The surface this antibody Fv covered on its target, a Big-1 domain-containing protein from Gammaproteobacteria, was a patchwork of strands and loops, with exposed hydrophobic side chains next to an acidic stretch. All structures and binding effects here came from computer models, and none was measured in the lab.

Target sequence: MLVFKVLNADGSPVKKAKVTVAVTNGGTATALTDRSGFVSSPITGGSHGKVIVNGTEAYEGSLVDLDEVILTA

Starting Fv: VH: QVQLVQSGAEVVKPGASVKVSCKASGYTFTDYFMHWVRQAPGQGLEWIGSIIPKYGVPNYAQKFQGRATLTVDTSISTAYMELSRLRSDDTAVYYCTRRQGHEPEDWDVWGKGTTVTVSS VL: DIVMTQTPLSLSVTPGQPASISCKSSQSLLDNNGINRLSWYLQKPGQSPQSLIYKASNRASGVPDRFSGSGSGTDFTLKISRVEAEDVGVYYCGQDLRKRLTFGSGTKVEIK

Predicted complex (target, then binder):
Amino acid sequence: MLVFKVLNADGSPVKKAKVTVAVTNGGTATALTDRSGFVSSPITGGSHGKVIVNGTEAYEGSLVDLDEVILTA
Amino acid sequence: QVQLVQSGAEVVKPGASVKVSCKASGYTFTDYFMHWVRQAPGQGLEWIGSIIPKYGVPNYAQKFQGRATLTVDTSISTAYMELSRLRSDDTAVYYCTRRQGHEPEDWDVWGKGTTVTVSS
Amino acid sequence: DIVMTQTPLSLSVTPGQPASISCKSSQSLLDNNGINRLSWYLQKPGQSPQSLIYKASNRASGVPDRFSGSGSGTDFTLKISRVEAEDVGVYYCGQDLRKRLTFGSGTKVEIK
């Protein structure tokens, strides 16, 4: 289970956002952020992938111990 | 105001286990990572592990993998650190600390520490 | 794990004089968002650690402006422009990348 925060550029949480984690050469999973910006993804394999927030790619890179993703303006 | 209140001092024998508690107040316990750090007498700060309280997901320093167990009880906003197979060099002050967020009001908050003495 | 190397291990400073503490990491502390995940802490005698600087250069609330942090990537510096008696204690740098927290060995600052 991969758990991380999604934040706006100003550090505020991105709430109730649709977050898709797509593992490189692997599966995808989608979940919603909570009021604190936390999202839990059931993805358990793979070390590299993309994070897509409300349809826009917000991150690509290592998923190992990913702690937060900050949206650019 | 944000506070982390830790359980009282412990004197334990080698080979036993200890469980230290850390009760959070003044903020939403499930919104932040909780870390455990210890400090042996006259020594620096040593990270034990962290936990994500909402999900109960722990991470451990390699040194403590298999000996430390981090848990939470979200119904009482309390984090726990259990250390097993205690040795004399586990004598230390054990701190819980909430990690600082991105915003200025999200300061790192440290508990006052729990002294654990391992003595035969 | 990321190793944090802190120098010097101790400083003896005349009151009112500057002090400078170096912290070097074995890996870059820049996260994927361009943020240096480096903090500075002060542990005064008999107390738990308290935050001074976060994100390499931002002062925590209530921290006097004589404290400043600088650096990026692997090399970081804490400066105290004028050391006061209340600044005595052990200073630690720490990093919090990827849900982990590791510390430098500490720098003891004393008044001579």

HC and LC mark the binder's heavy and light chains, each numbered sequentially. At the start, HC CDR-H1 and CDR-H2 covered target V3, F38 and the D34 to S36 turn, while CDR-H3 reached toward target L7, G11 and E68. The LC loops lay along target Y59 and the stretch from S62 to I70.

## Step 1: HC V57W, LC K99Y

In simulations of the complex, the HC V57W, LC K99Y variant bound far less favorably than the starting design, which remained the current lead.

HC V57, in CDR-H2, had only grazed target M1 and V3. LC K99, in CDR-L3, had hydrogen bonded to the backbone of target V3 and L66 while lying against D65 and D67. The variant could not be placed reliably on the target, so its contacts were unknown. Tyrosine cannot mimic lysine's flexible, charged tip, and tryptophan may have been too bulky, but either could have been responsible.

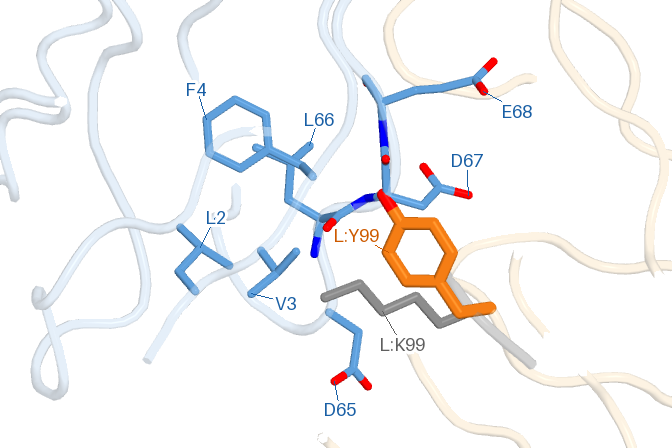
LC K99Y, with the variant overlaid on the earlier pose near target V3 and D65 to E68, showing the old side chain in gray, the new one in orange and target residues in blue. In every panel, a dashed line is a polar contact in that particular model; the description keeps to bonds found in a majority of the models.

## Step 2: HC I52V, LC D31N/I35L

For the HC I52V, LC D31N/I35L variant, predicted binding improved, and it became the current lead.

In CDR-L1, LC D31 had sat close to target E68, acid against acid. Asparagine removed that repulsion and hydrogen bonded to E68, a plausible source of the gain, though it was not tested alone. HC V52 rested on target V3 and F38 as isoleucine had, and LC L35 lost the old residue's faint touch on target I70. Elsewhere, HC V57 settled onto target V3 and LC R100 paired with target D65, while LC R37 lost its salt bridge to target D67.

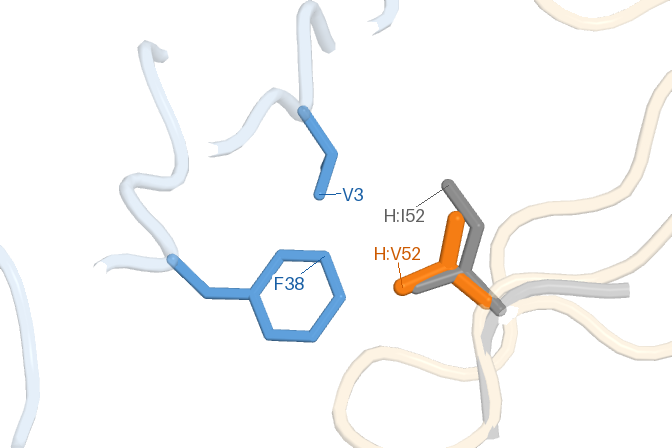
HC I52V beside target V3 and F38.

## Step 3: HC E103L/D108A

Predicted binding strength for HC E103L/D108A was far higher than for the current lead, so both changes were carried forward.

The contacts did little to explain this. Position 103 in CDR-H3 skimmed target D10, G11 and S12 before and after, position 108 had no lasting contact, and LC N31 even lost its hydrogen bond to target E68. One reasonable inference was electrostatic: two negative charges had been removed from a loop facing an acidic surface, one of them near target D10.

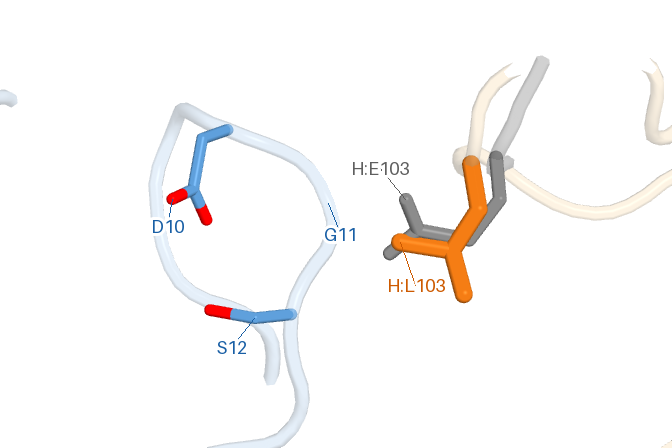
HC E103L next to target D10, G11 and S12.

## Step 4: HC K54D/Y55R

When HC K54D/Y55R was introduced, the models showed looser binding, and the current lead stayed.

In CDR-H2, HC K54 had formed a salt bridge with target D34, and aspartate put a like charge there instead. HC Y55 had lain across target V3, F38 and S40. Arginine still touched V3 and F38, took over the D34 salt bridge, and hydrogen bonded to S40 and the F38 backbone. Those new bonds apparently could not make up for the repulsion, the missing aromatic ring, or both.

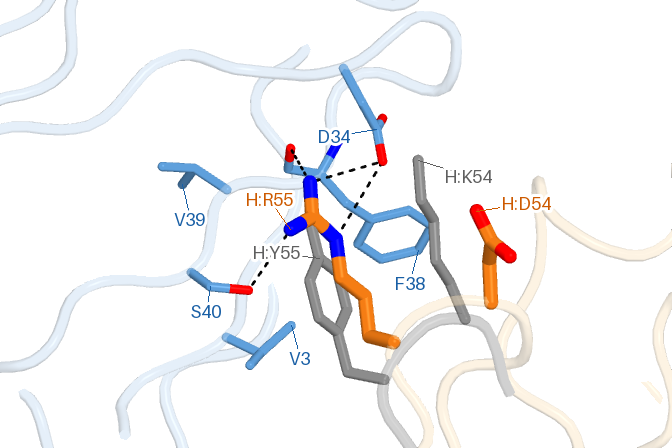
HC K54D/Y55R among target V3, D34, F38, V39 and S40.

## Step 5: HC M34L/W107F

HC M34L/W107F was assessed next and was predicted to outperform the current lead, which it replaced.

Neither position, in CDR-H1 and CDR-H3 respectively, made steady contact with the target before or after, and HC H102 lost its contact with target L7. The interface thus offered no explanation. These conservative hydrophobic swaps may have altered how the loops were supported from within the Fv.

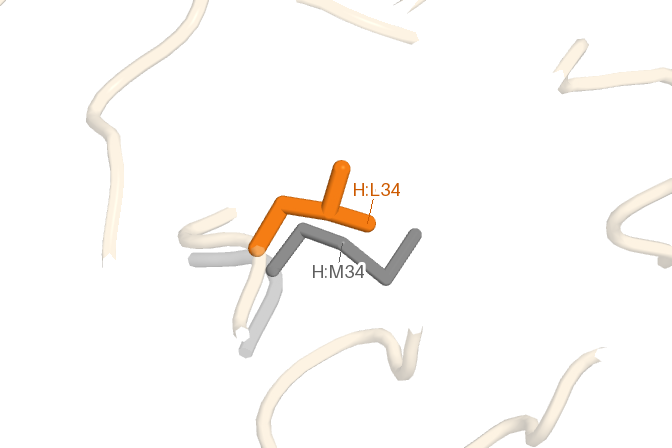
HC M34L, with no target residue near enough to be drawn.

## Step 6: LC N32G/R98H

In the modelled complex, LC N32G/R98H bound much less favorably than the current lead and was dropped.

LC R98 had stretched from CDR-L3 along target D65 and L66 to hydrogen bond with Y59 and the backbone of S62 and V64. Histidine, shorter and mostly neutral, kept only the D65 contact. Glycine at LC 32 gave up the asparagine's packing on target Y59, so both changes withdrew from the same tyrosine. HC Y55 also came off target F38, and HC R99 stopped packing on target D67.

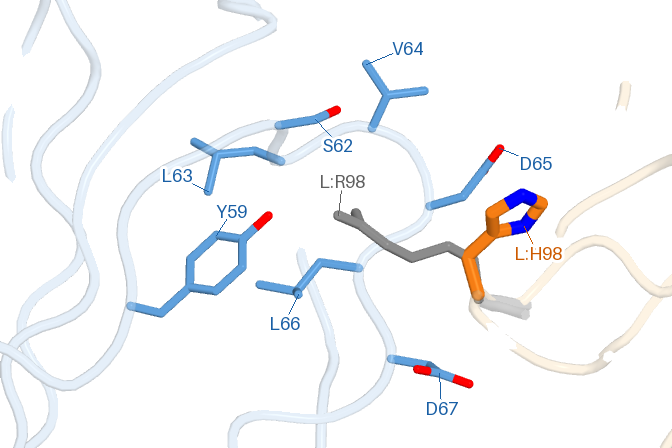
LC R98H alongside target Y59 and S62 to D67.

## Step 7: HC D31S/V52I

For HC D31S/V52I, binding was expected to stay about the same, and the current lead was kept.

Serine in CDR-H1 lost the salt bridge from HC D31 to target R35, but kept the backbone hydrogen bond to target K5 and hydrogen bonded to S36. Restoring isoleucine at HC 52 preserved the packing on target V3 and F38. Unless the effects cancelled, the exposed salt bridge was dispensable and either branched side chain suited position 52.

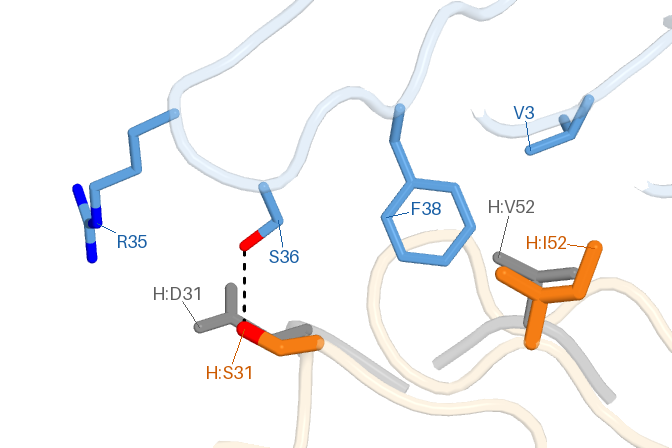
HC D31S/V52I with target V3, R35, S36 and F38.

## Step 8: HC Y32P/F33Y

Computed binding strength for HC Y32P/F33Y was far lower than for the current lead, and neither change was kept.

HC Y33 retained phenylalanine's packing on target F38 and D67 and added a hydrogen bond to the D67 backbone. Position 32 was marginal either way, brushing target F38 as tyrosine and K5 as proline. These contacts hardly accounted for such a drop. Proline restricts the backbone and lacks an amide hydrogen, so it may have strained CDR-H1. Nearby, HC Y55 slipped off target V39 and HC V57 off target V3.

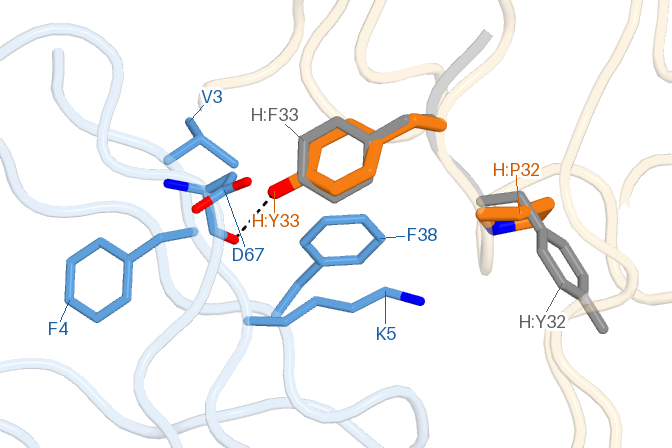
HC Y32P/F33Y near target V3, K5, F38 and D67.

## Step 9: HC L103S, LC D96F/R98T

With HC L103S and LC D96F/R98T introduced, the prediction was much looser binding, so the current lead stood.

HC L103 by now packed on target G11 and S12, and serine made no stable contact there. LC T98, like histidine earlier, touched only target D65 and lost arginine's hydrogen bonds. LC F96 merely grazed target E68, and HC H102 lost its hydrogen bond to that glutamate. The blame could not be divided, but shortening LC 98 had again accompanied a large predicted loss.

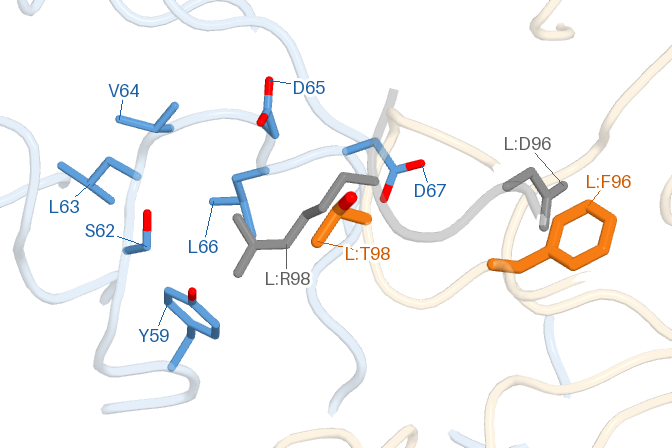
LC D96F/R98T by target Y59 and S62 to D67.

## Step 10: HC F33Y/N59D

On assessment, HC F33Y/N59D was predicted to perform much like the current lead and was not adopted.

HC Y33 again added a hydrogen bond to the backbone of target D67. HC N59, in CDR-H2, had scarcely reached target D65, and aspartate placed a like charge beside it. HC Y55 also lost contact with target F38 and V39. A gain and a penalty may have offset each other. Since tyrosine was tolerated here, proline became the likelier cause of the drop in step 8.

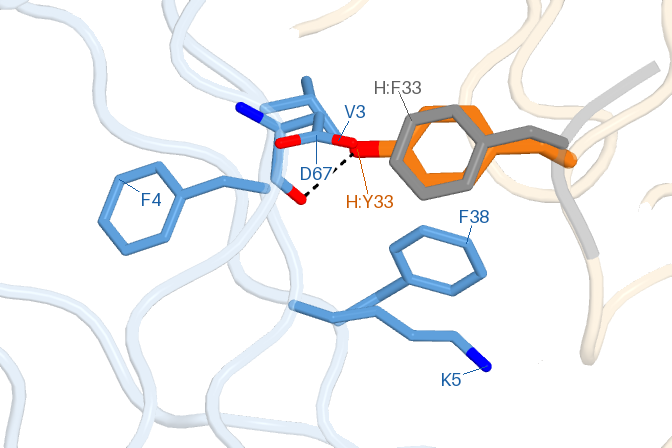
HC F33Y with target V3, K5, F38 and D67.

## Step 11: HC V57T, LC R37Y

In simulations, the HC V57T, LC R37Y variant bound far less favorably than the current lead and was set aside.

LC R37, in CDR-L1, had formed a salt bridge with target E68. Tyrosine still touched and hydrogen bonded to E68 but could not offset its charge. HC T57 kept valine's contact with target V3, though it brought a hydroxyl to a hydrophobic spot, and HC Y55 left target F38 and V39. The lost charge seemed a likely cause, without being separable from the threonine.

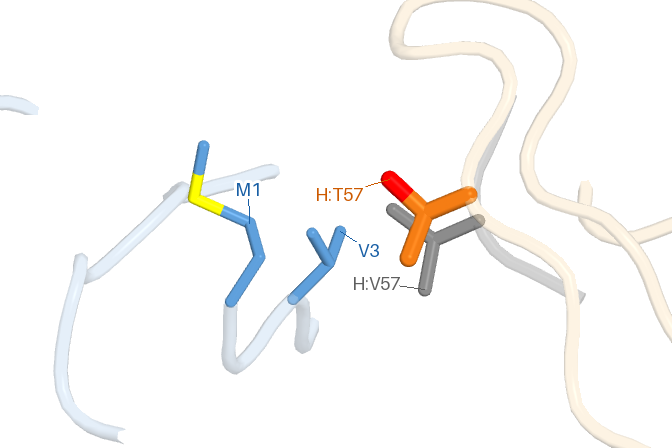
HC V57T beside target M1 and V3.

## Step 12: HC R99K, LC D96R

For HC R99K, LC D96R, modelled binding deteriorated, leaving the current lead in place.

HC R99, in CDR-H3, had both packed on target D67 and paired with its charge, whereas lysine kept only the salt bridge. LC R96, in CDR-L3, gained a salt bridge to target E68, but HC H102 lost its hydrogen bond there and HC L103 left target S12. The new arginine may have disturbed existing partners, suggesting that extra positive charge was not automatically useful.

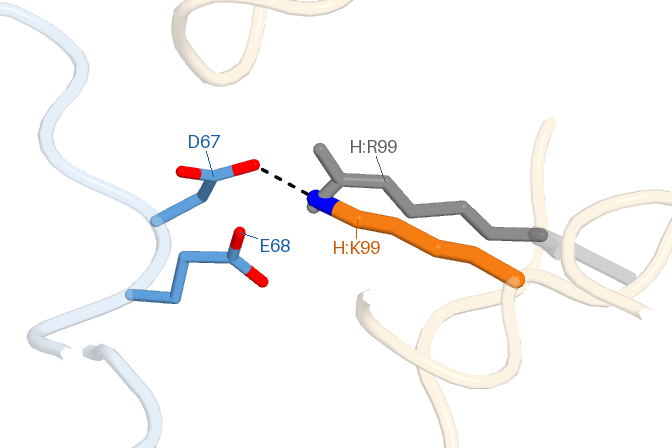
HC R99K facing target D67 and E68.

## Step 13: HC L103F, LC N32H

Binding for HC L103F, LC N32H seemed weaker in the models than for the current lead, and the pair was discarded.

HC F103 packed on target D10 and G11 where leucine had covered G11 and S12. LC H32 stayed against target Y59, as asparagine had. The larger ring at HC 103 may have fitted the loop less well, but these modest shifts did not clearly explain the result.

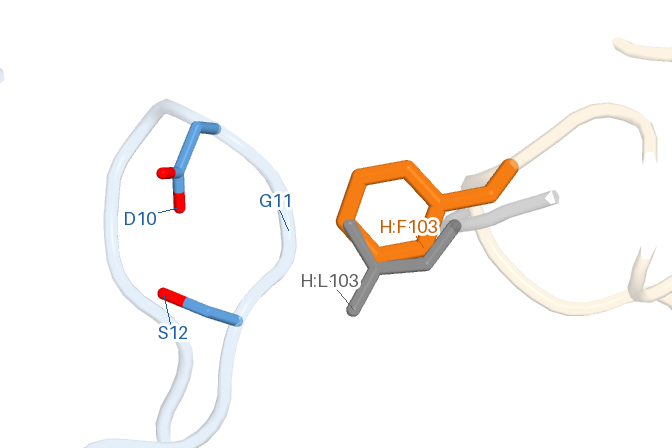
HC L103F against target D10, G11 and S12.

## Step 14: HC L103T, LC N32I

Introducing HC L103T and LC N32I gave looser predicted binding, so the current lead was retained.

The shorter HC T103 reached target G11 but not S12, and neighboring HC H102 lost G11. LC I32 packed on target V69 as well as Y59, and LC N31 regained its hydrogen bond to target E68, yet the variant still fell short. Thinner coverage of the G11 loop was one possible reason, although isoleucine could also have carried a cost.

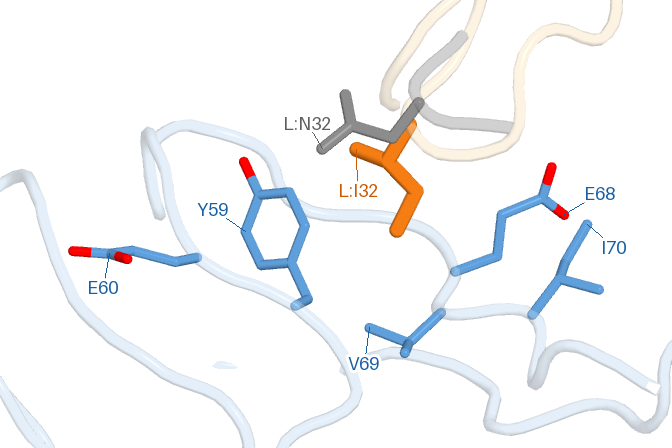
LC N32I near target Y59, E60, V69 and I70.

## Step 15: HC T28W, LC R98K

Assessed against the current lead, HC T28W, LC R98K was predicted to perform about equally and was not carried forward.

LC K98 preserved the hydrogen bonds to target Y59 and the S62 backbone, along with packing on D65, but lost V64 and L66. HC W28, in CDR-H1, lay against target R35, which threonine had hardly reached. A long, positive side chain appeared to do much of arginine's job, though tryptophan may have masked a loss.

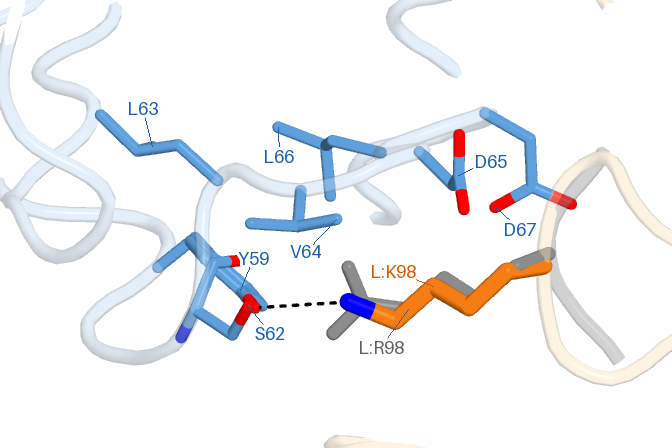
LC R98K along target Y59 and S62 to D67.

## The resulting design

The best design was the one from step 5, carrying HC M34L/I52V/E103L/W107F/D108A and LC D31N/I35L. It was predicted to bind far better than the start, with a confidently modelled interface.

Final Fv: VH: QVQLVQSGAEVVKPGASVKVSCKASGYTFTDYFLHWVRQAPGQGLEWIGSIVPKYGVPNYAQKFQGRATLTVDTSISTAYMELSRLRSDDTAVYYCTRRQGHLPEDFAVWGKGTTVTVSS VL: DIVMTQTPLSLSVTPGQPASISCKSSQSLLNNNGLNRLSWYLQKPGQSPQSLIYKASNRASGVPDRFSGSGSGTDFTLKISRVEAEDVGVYYCGQDLRKRLTFGSGTKVEIK

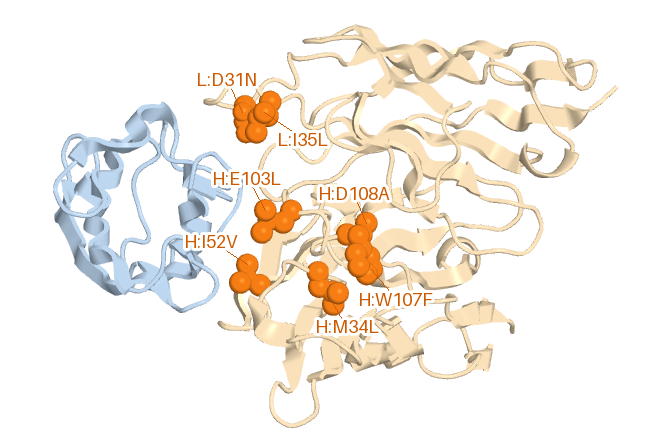
The whole final complex, with the target in pale blue, the binder in pale orange and side chains that differ from the start as orange spheres.

## What this target wanted

Because changes always came in groups, the preferences for single positions were inferences. The predictions favored well-placed positive side chains along the target's acidic stretch: LC R100 at D65, LC K99 between D65 and D67, HC R99 at D67 and LC R37 at E68, which HC H102 also hydrogen bonded. LC 98 was best kept long and basic, able to reach target Y59 and the S62 backbone, with LC N32 and N33 covering target Y59 and I70.

Over target V3 and F38, the models favored aromatics at HC 33 and 55, valine or isoleucine at HC 52 and valine at HC 57, flanked by HC K54 pairing with target D34. Against target G11 and S12, leucine at HC 103 featured in the best design, while variants with smaller polar or larger aromatic residues fared worse.

The predictions argued against acids facing target D10, D34 or E68, short side chains at LC 98, tyrosine in place of LC R37 or K99, and proline at HC 32. Added contacts alone were a poor guide, and the predicted gains came from removing acidic residues and making conservative swaps while leaving the main contact residues largely intact.